Scientist: The starting design is a helical minibinder against an ADF-H domain-containing protein from Methylobacterium.

Target sequence: MIEPNQTAHIVKVSWCDEGMPNGRLTMFYAALTGSPEEAVELVRQAVKADAEVELTEARLSQDTAQAIDLLPGFARAL

Starting binder: SLREELRRIVREMRRAVERIRRQGRPEARERAEMVESYEFAANNSPGIVRDALRRARVLLEALRREAAQ

Backbone model:
């Protein structure tokens, strides 16, 4: 269940992969946390150390977060 | 093939994002950026394509729900 103080933050992750000759890869996470700082830290722990992690201003609604089984305190790759 | 299925899902995601955009919703731009990240994945190794396909199905469901709001 989603707590009233939880927000589904969208976090952008980008990195360079030596096996990708066309440069940077980008993907996104949704992180359901009580603060944007927590969302960024959660995602940083899930990705490569050299990846750039950037909080966006985008959010998922509570209905959408629930529909994709995003749990409080967790992040999910999109 | 997996690549064909991923490209099909990306097209569906683009349609859902367009519906969100036409509703004047400010999040449409970031949703479009998320969807376009899958286009690069479709040109990658089979393992990357398979992982992206799994993620894309989840995102498509989310976008369709948002577009229907």
């Amino acid at each position: 269940m989603i707590e009233p103080n939880q927000t589904a933050h969208i976090v952008k992750v980008s990195w360079c992969d030596e096996g990708m000759p066309n440069g940077r890869l980008t993907m996104f996470y949704a992180a359901l946390t009580g603060s944007p700082e927590e969302a960024v830290e959660l995602v940083r722990q899930a990705v490569k150390a050299d990846a750039e992690v950037e909080l966006t201003e985008a959010r998922l609604s509570q209905d959408t977060a629930q529909a994709i089984d995003l749990l409080p305190g967790f992040a999910r790759a999109l | 093939s997996l690549r064909e299925e991923l490209r099909r899902i990306v097209r569906e995601m683009r349609r859902a994002v367009e519906r969100i955009r036409r509703q004047g919703r400010p999040e449409a731009r970031e949703r479009a950026e998320m969807v376009e990240s899958y286009e690069f994945a479709a040109n990658n190794s089979p393992g990357i394509v398979r992982d992206a396909l799994r993620r894309a199905r989840v995102l498509l469901e989310a976008l369709r729900r948002e577009a229907a709001q």

How does it sit?

Colleague: Every structure and every effect on binding here is computed, not measured. The binder uses its second and third helices. On helix 2, Glu30 rests on target Ala58, Arg31 hydrogen-bonds to the backbone of target Arg59, and Glu33 forms a salt bridge with target Lys12. Binder Glu33 and Met34 both lie against target Phe28. Binder Tyr38 and, from helix 3, Arg55 each touch target Leu78 and hydrogen-bond to its backbone. Further along helix 3, Val58 meets target Ile68 and Arg76, and Arg65 meets target Ala67.

Scientist: Hypothetically, would M34F make this binder worse at binding the target or better?

Colleague: Far worse, by prediction. The binder's methionine lies against Phe28 on a target strand, whereas the phenylalanine mutant cannot be placed reliably on the target. A flexible chain may fit where a rigid ring cannot.

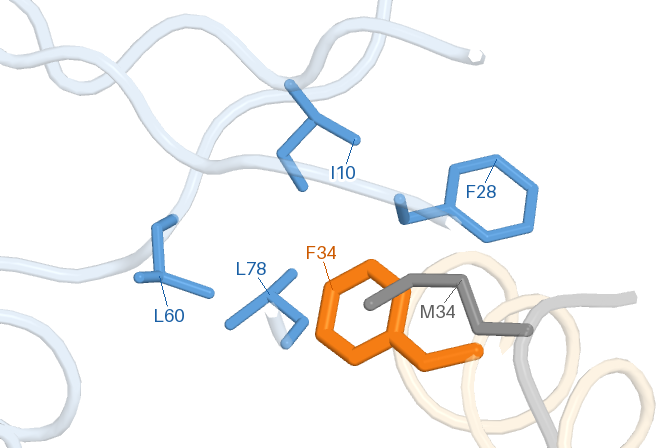
M34F beside target Ile10, Phe28, Leu60 and Leu78, with the old side chain gray, the new one orange and target residues blue. Here and below, any dashes link polar atoms that lie close in one sampled model; only those that persist from model to model count as bonds in the text.

Scientist: Would S37N be a gain or a loss for binding?

Colleague: A large predicted loss. Binder Ser37, on helix 2, only grazes target Thr26 and Phe28, and with asparagine no convincing complex emerges. I infer that there is little room for a larger polar group.

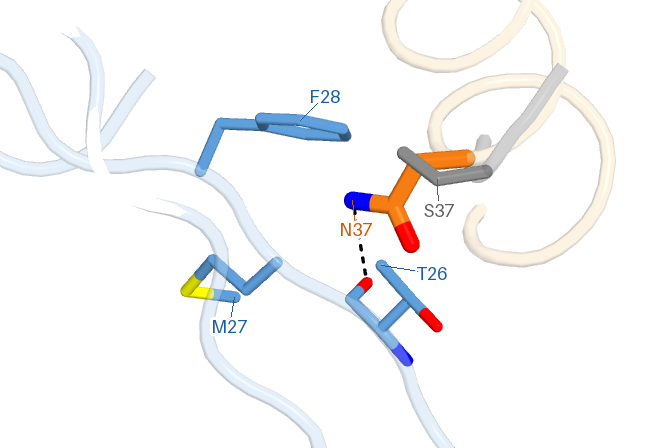
S37N with target Thr26, Met27 and Phe28.

Scientist: Predict the direction in which E30A shifts affinity.

Colleague: Downward; predicted affinity drops sharply. Binder Glu30 leans on Ala58 in a target loop, while the alanine mutant's position on the target is uncertain. A lone methyl group is probably too short to reach that loop.

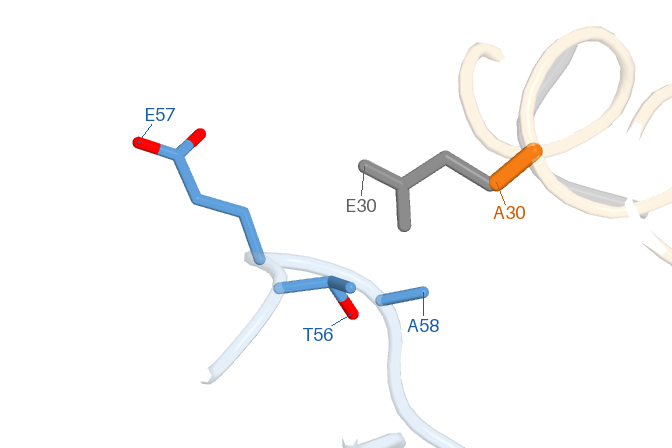
E30A laid onto the parent's pose, near target Thr56, Glu57 and Ala58.

Scientist: Classify the effect of R55V on affinity: enhancing, neutral, or detrimental?

Colleague: Strongly detrimental, as modelled. Binder Arg55 lies along target Met27, Ala77 and Leu78 and hydrogen-bonds to the Leu78 backbone. The mutant has no dependable bound arrangement. Valine's side chain cannot donate that bond, which is a plausible cause.

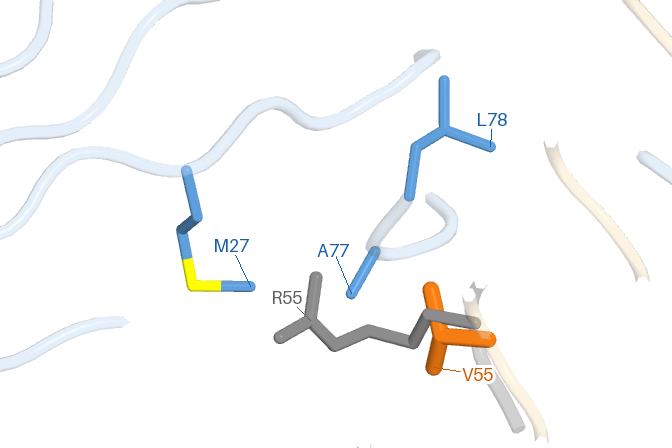
R55V laid onto the parent's pose, near target Met27, Ala77 and Leu78.

Scientist: What's the effect of L59F on binding?

Colleague: Positive, and the predicted gain is large. Binder Leu59, on helix 3, has no consistent contact with the target, but phenylalanine reaches target Leu78. The bigger ring presumably covers more of that nonpolar side chain. Elsewhere, binder Ile48 picks up target Leu25, and binder Glu33 leaves target Phe28. This mutant becomes the parent sequence.

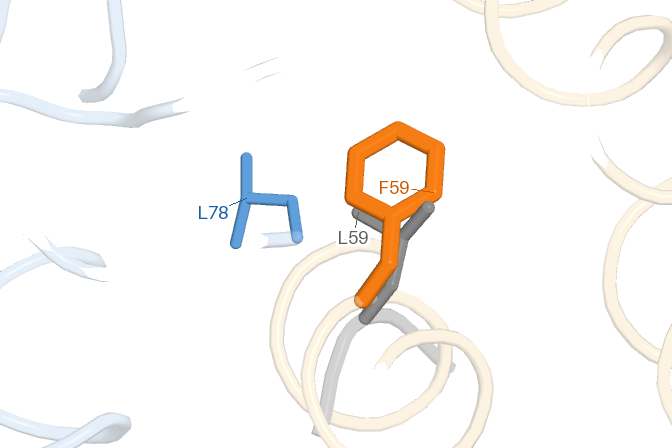
L59F with target Leu78.

Scientist: Would V58W make that parent worse at binding or better?

Colleague: Much worse, the prediction says. Binder Val58 touches both target Ile68 and Arg76, and tryptophan keeps only Ile68. Binder Glu33 and Ser37 gain contact with target Phe28, and binder Glu66 hydrogen-bonds to target Thr64, without making up the loss. The bulky indole may force helix 3 to sit differently.

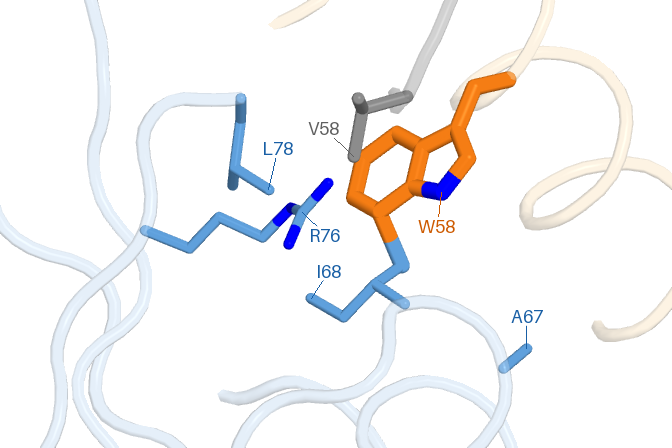
V58W with target Ala67, Ile68, Arg76 and Leu78.

Scientist: Is E30Y a gain or a loss for binding?

Colleague: A heavy computed loss. Where the binder's glutamate touches target Ala58, tyrosine spreads across target Thr56, Glu57 and Ala58, and binder Glu33 returns to target Phe28. These added contacts don't explain the drop, though a large ring may be awkward against this loop.

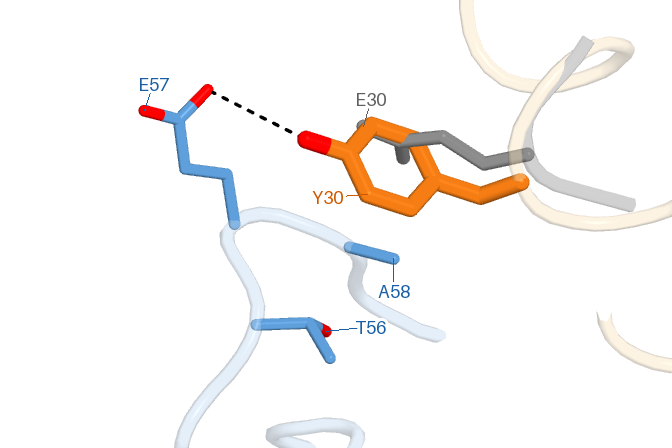
E30Y with target Thr56, Glu57 and Ala58.

Scientist: Which way does N44G shift affinity?

Colleague: Upward; affinity is expected to rise. Asn44, in the binder loop between helices 2 and 3, rests on target Met20, while glycine only skims target Gly19, Met20 and Pro21. Binder Asn43 now meets target Pro21, and binder Glu33 and Ser37 settle on target Phe28, although binder Phe40 loses target Leu25 and binder Val58 loses target Arg76. Glycine's backbone freedom may let helix 2 seat better. The parent sequence is now N44G/L59F.

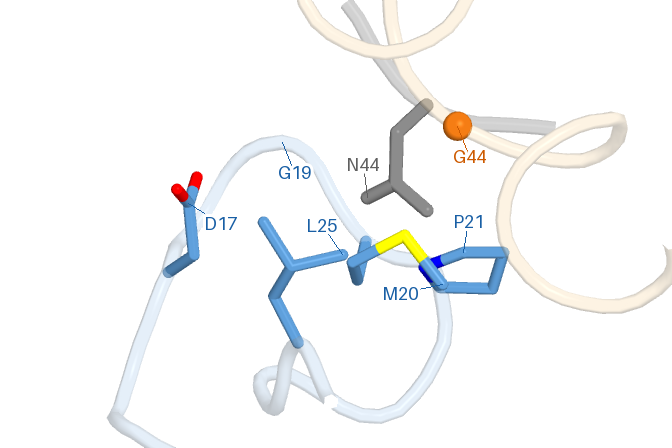
N44G with target Asp17, Gly19, Met20, Pro21 and Leu25.

Scientist: Is N43R enhancing, neutral, or detrimental for affinity?

Colleague: Neutral, as predicted affinity hardly moves. At this end of binder helix 2, asparagine and arginine both lie against target Pro21, and the added charge finds no partner. Binder Glu30 also comes close to the similarly negative target Glu57. The parent sequence keeps Asn43.

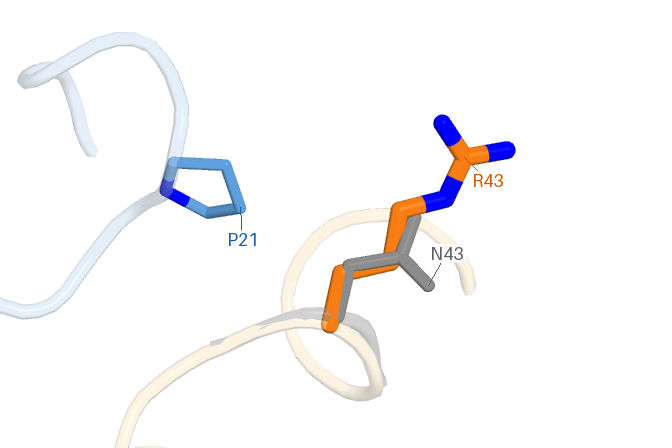
N43R with target Pro21.

Scientist: What does R55Y do to binding?

Colleague: Negative, and by a wide predicted margin. Tyrosine still covers target Met27, Ala77 and Leu78, but lacks arginine's hydrogen bond to the Leu78 backbone. Binder Val58 regains target Arg76, while binder Glu33 slips off target Phe28. Together with the valine mutant, this suggests that nonpolar contact alone is not enough here.

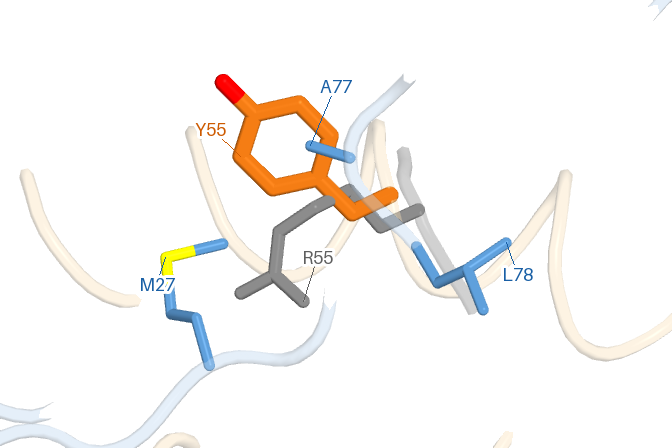
R55Y with target Met27, Ala77 and Leu78.

Scientist: Hypothetically, would E33M make binding worse or better?

Colleague: Neither, as computed. Binder Glu33 pairs with target Lys12 and lies on target Phe28; methionine gives up the salt bridge and only brushes the ring. Meanwhile binder Val58 reaches target Arg76, and binder Glu66 reaches target Thr64. Those contacts may compensate, or the bridge may be worth little, as is common when water competes for the charges. The edit is not kept.

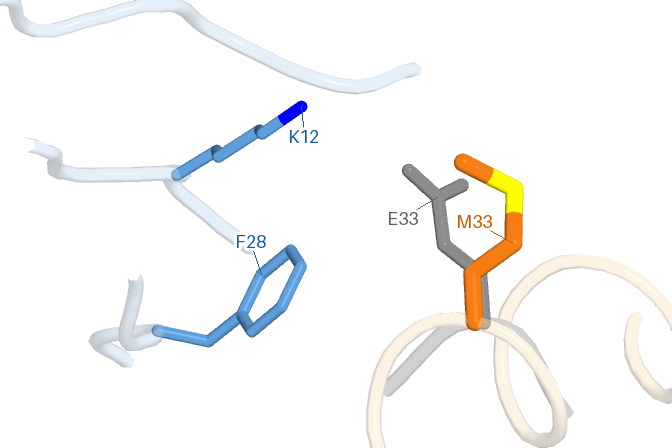
E33M with target Lys12 and Phe28.

Scientist: Would R55S be a gain or a loss?

Colleague: Neither one; modelled binding is about the same. Serine loses target Met27 but still touches target Ala77 and Leu78, and it keeps the hydrogen bond to the Leu78 backbone. Binder Tyr38 takes over target Met27, and binder Ile48 and Val58 gain target Asp17 and Arg76, respectively. Binder Glu33 loses its salt bridge and, along with binder Ser37, its contact with target Phe28. Given how valine and tyrosine fare, the backbone bond seems to matter more than length or charge. The parent sequence retains Arg55.

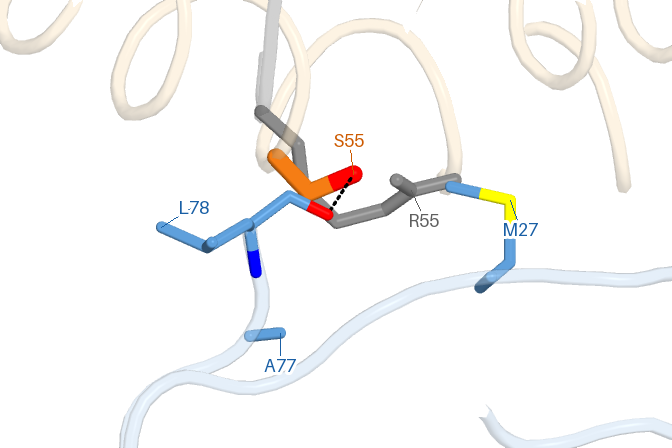
R55S with target Met27, Ala77 and Leu78.

Scientist: Predict which way Q69T moves affinity.

Colleague: Neither direction; predicted affinity is essentially unchanged. Gln69, the binder's last residue, makes only glancing contact with target Ser61, Asp63 and Thr64, and threonine makes none that persists. Chain ends are often mobile, so there may be little to lose. Glutamine stays.

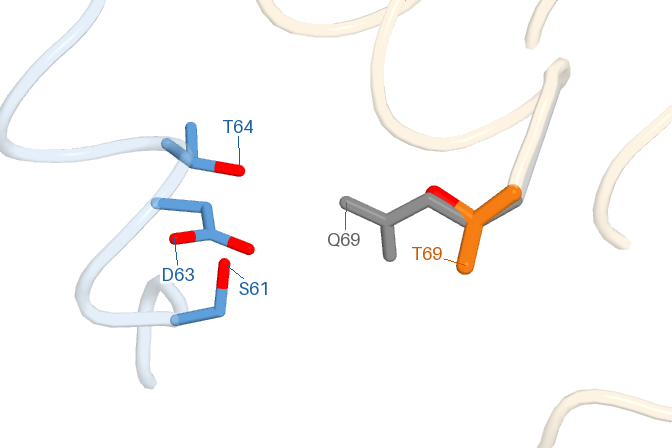
Q69T with target Ser61, Asp63 and Thr64.

Scientist: How would you classify E33D: enhancing, neutral, or detrimental?

Colleague: Neutral for computed affinity. Aspartate keeps the charge but is one carbon shorter, losing the salt bridge to target Lys12 and most of the contact with target Phe28. Binder Glu66 gains target Thor64. As with methionine, the bridge looks dispensable, and the parent sequence is unchanged.

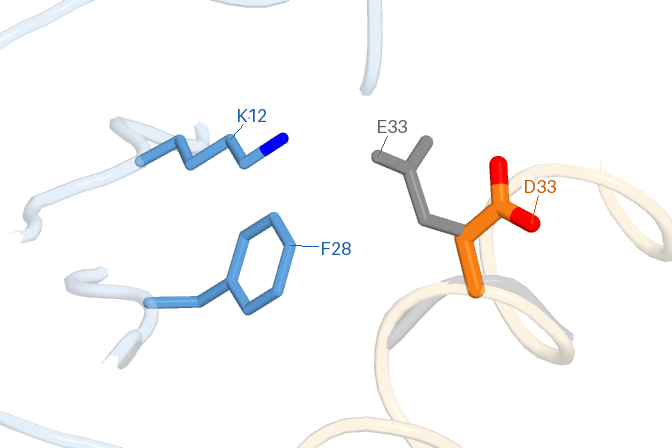
E33D with target Lys12 and Phe28.

Scientist: What's the effect of R31Y on binding?

Colleague: Positive, by prediction. Tyrosine preserves the hydrogen bond that binder Arg31 makes to the backbone of target Arg59, and adds contact with target Leu60. Binder Ala62 also meets that leucine and binder Val58 recovers target Arg76, though binder Glu30 approaches the negative target Glu57. Tyrosine probably suits this loop by offering both a hydrogen-bonding group and a nonpolar ring. The edit joins the parent sequence.

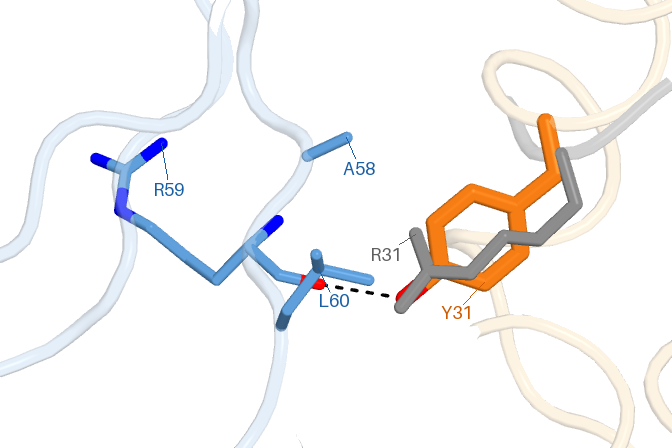
R31Y with target Ala58, Arg59 and Leu60.

Scientist: Would E30L make binding worse or better?

Colleague: Neither better nor worse, as modelled. In this parent, binder Glu30 lies against target Glu57 and Ala58 and hydrogen-bonds to their backbones, but sits near Glu57's negative charge. Leucine instead touches target Ile10, Thr56 and Ala58, while binder Ser37 loses target Phe28. Nonpolar contact and relief from repulsion may offset the lost bonds. Alanine and tyrosine, albeit in earlier parents, suggest that medium size is what counts. Glu30 stays.

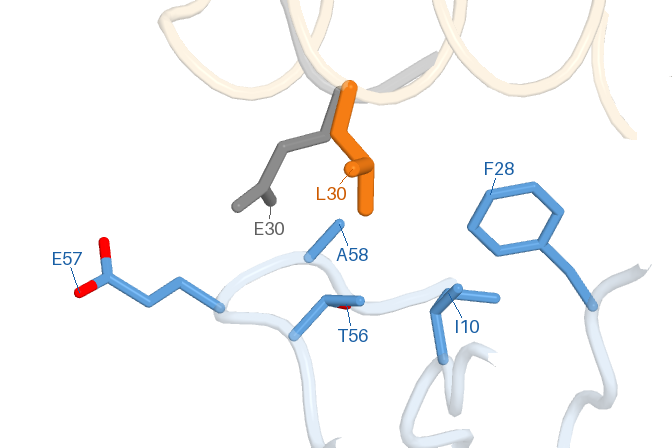
E30L with target Ile10, Phe28, Thr56, Glu57 and Ala58.

Scientist: Which design comes out best overall?

Colleague: R31Y/N44G/L59F, which is predicted to bind far better than the start and has a confidently modelled interface.

Its sequence: SLREELRRIVREMRRAVERIRRQGRPEAREYAEMVESYEFAANGSPGIVRDALRRARVFLEALRREAAQ

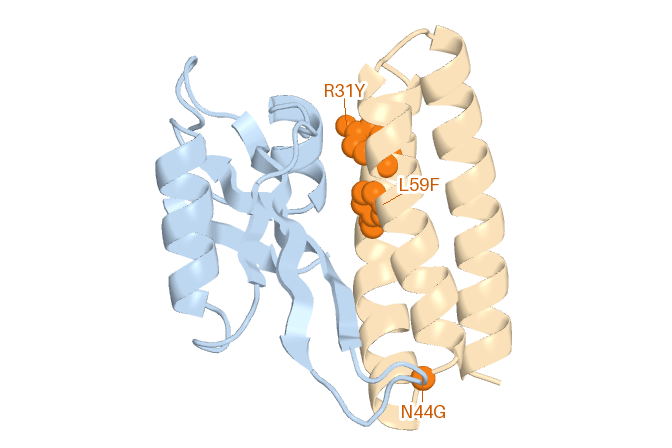
The whole final complex, with the target pale blue, the binder pale orange and the side chains that differ from the start as orange spheres.

Scientist: So what does this target want from a binder?

Colleague: The predictions favor nonpolar cover for target Phe28, Leu60 and Leu78, combined with hydrogen bonds to the target's backbone. On binder helix 2, that means a medium-sized glutamate or leucine at 30, tyrosine at 31, flexible methionine at 34 and small serine at 37, with glycine at 44 in the following loop. Around target Leu78, the favored design has binder Tyr38, Phe59 and a residue at 55 that bonds to the backbone, either arginine or serine. Compact binder Val58 fits against target Ile68 and Arg76.

Binder positions 33, 43 and 69 tolerate the substitutions tried, even when the salt bridge is lost. The predictions disfavor alanine or tyrosine at binder position 30, valine or tyrosine at 55, and the added bulk of phenylalanine at 34, asparagine at 37 or tryptophan at 58. Aromatic rings are favored at 31 and 59, where each reaches a target leucine without giving up a contact that position already makes.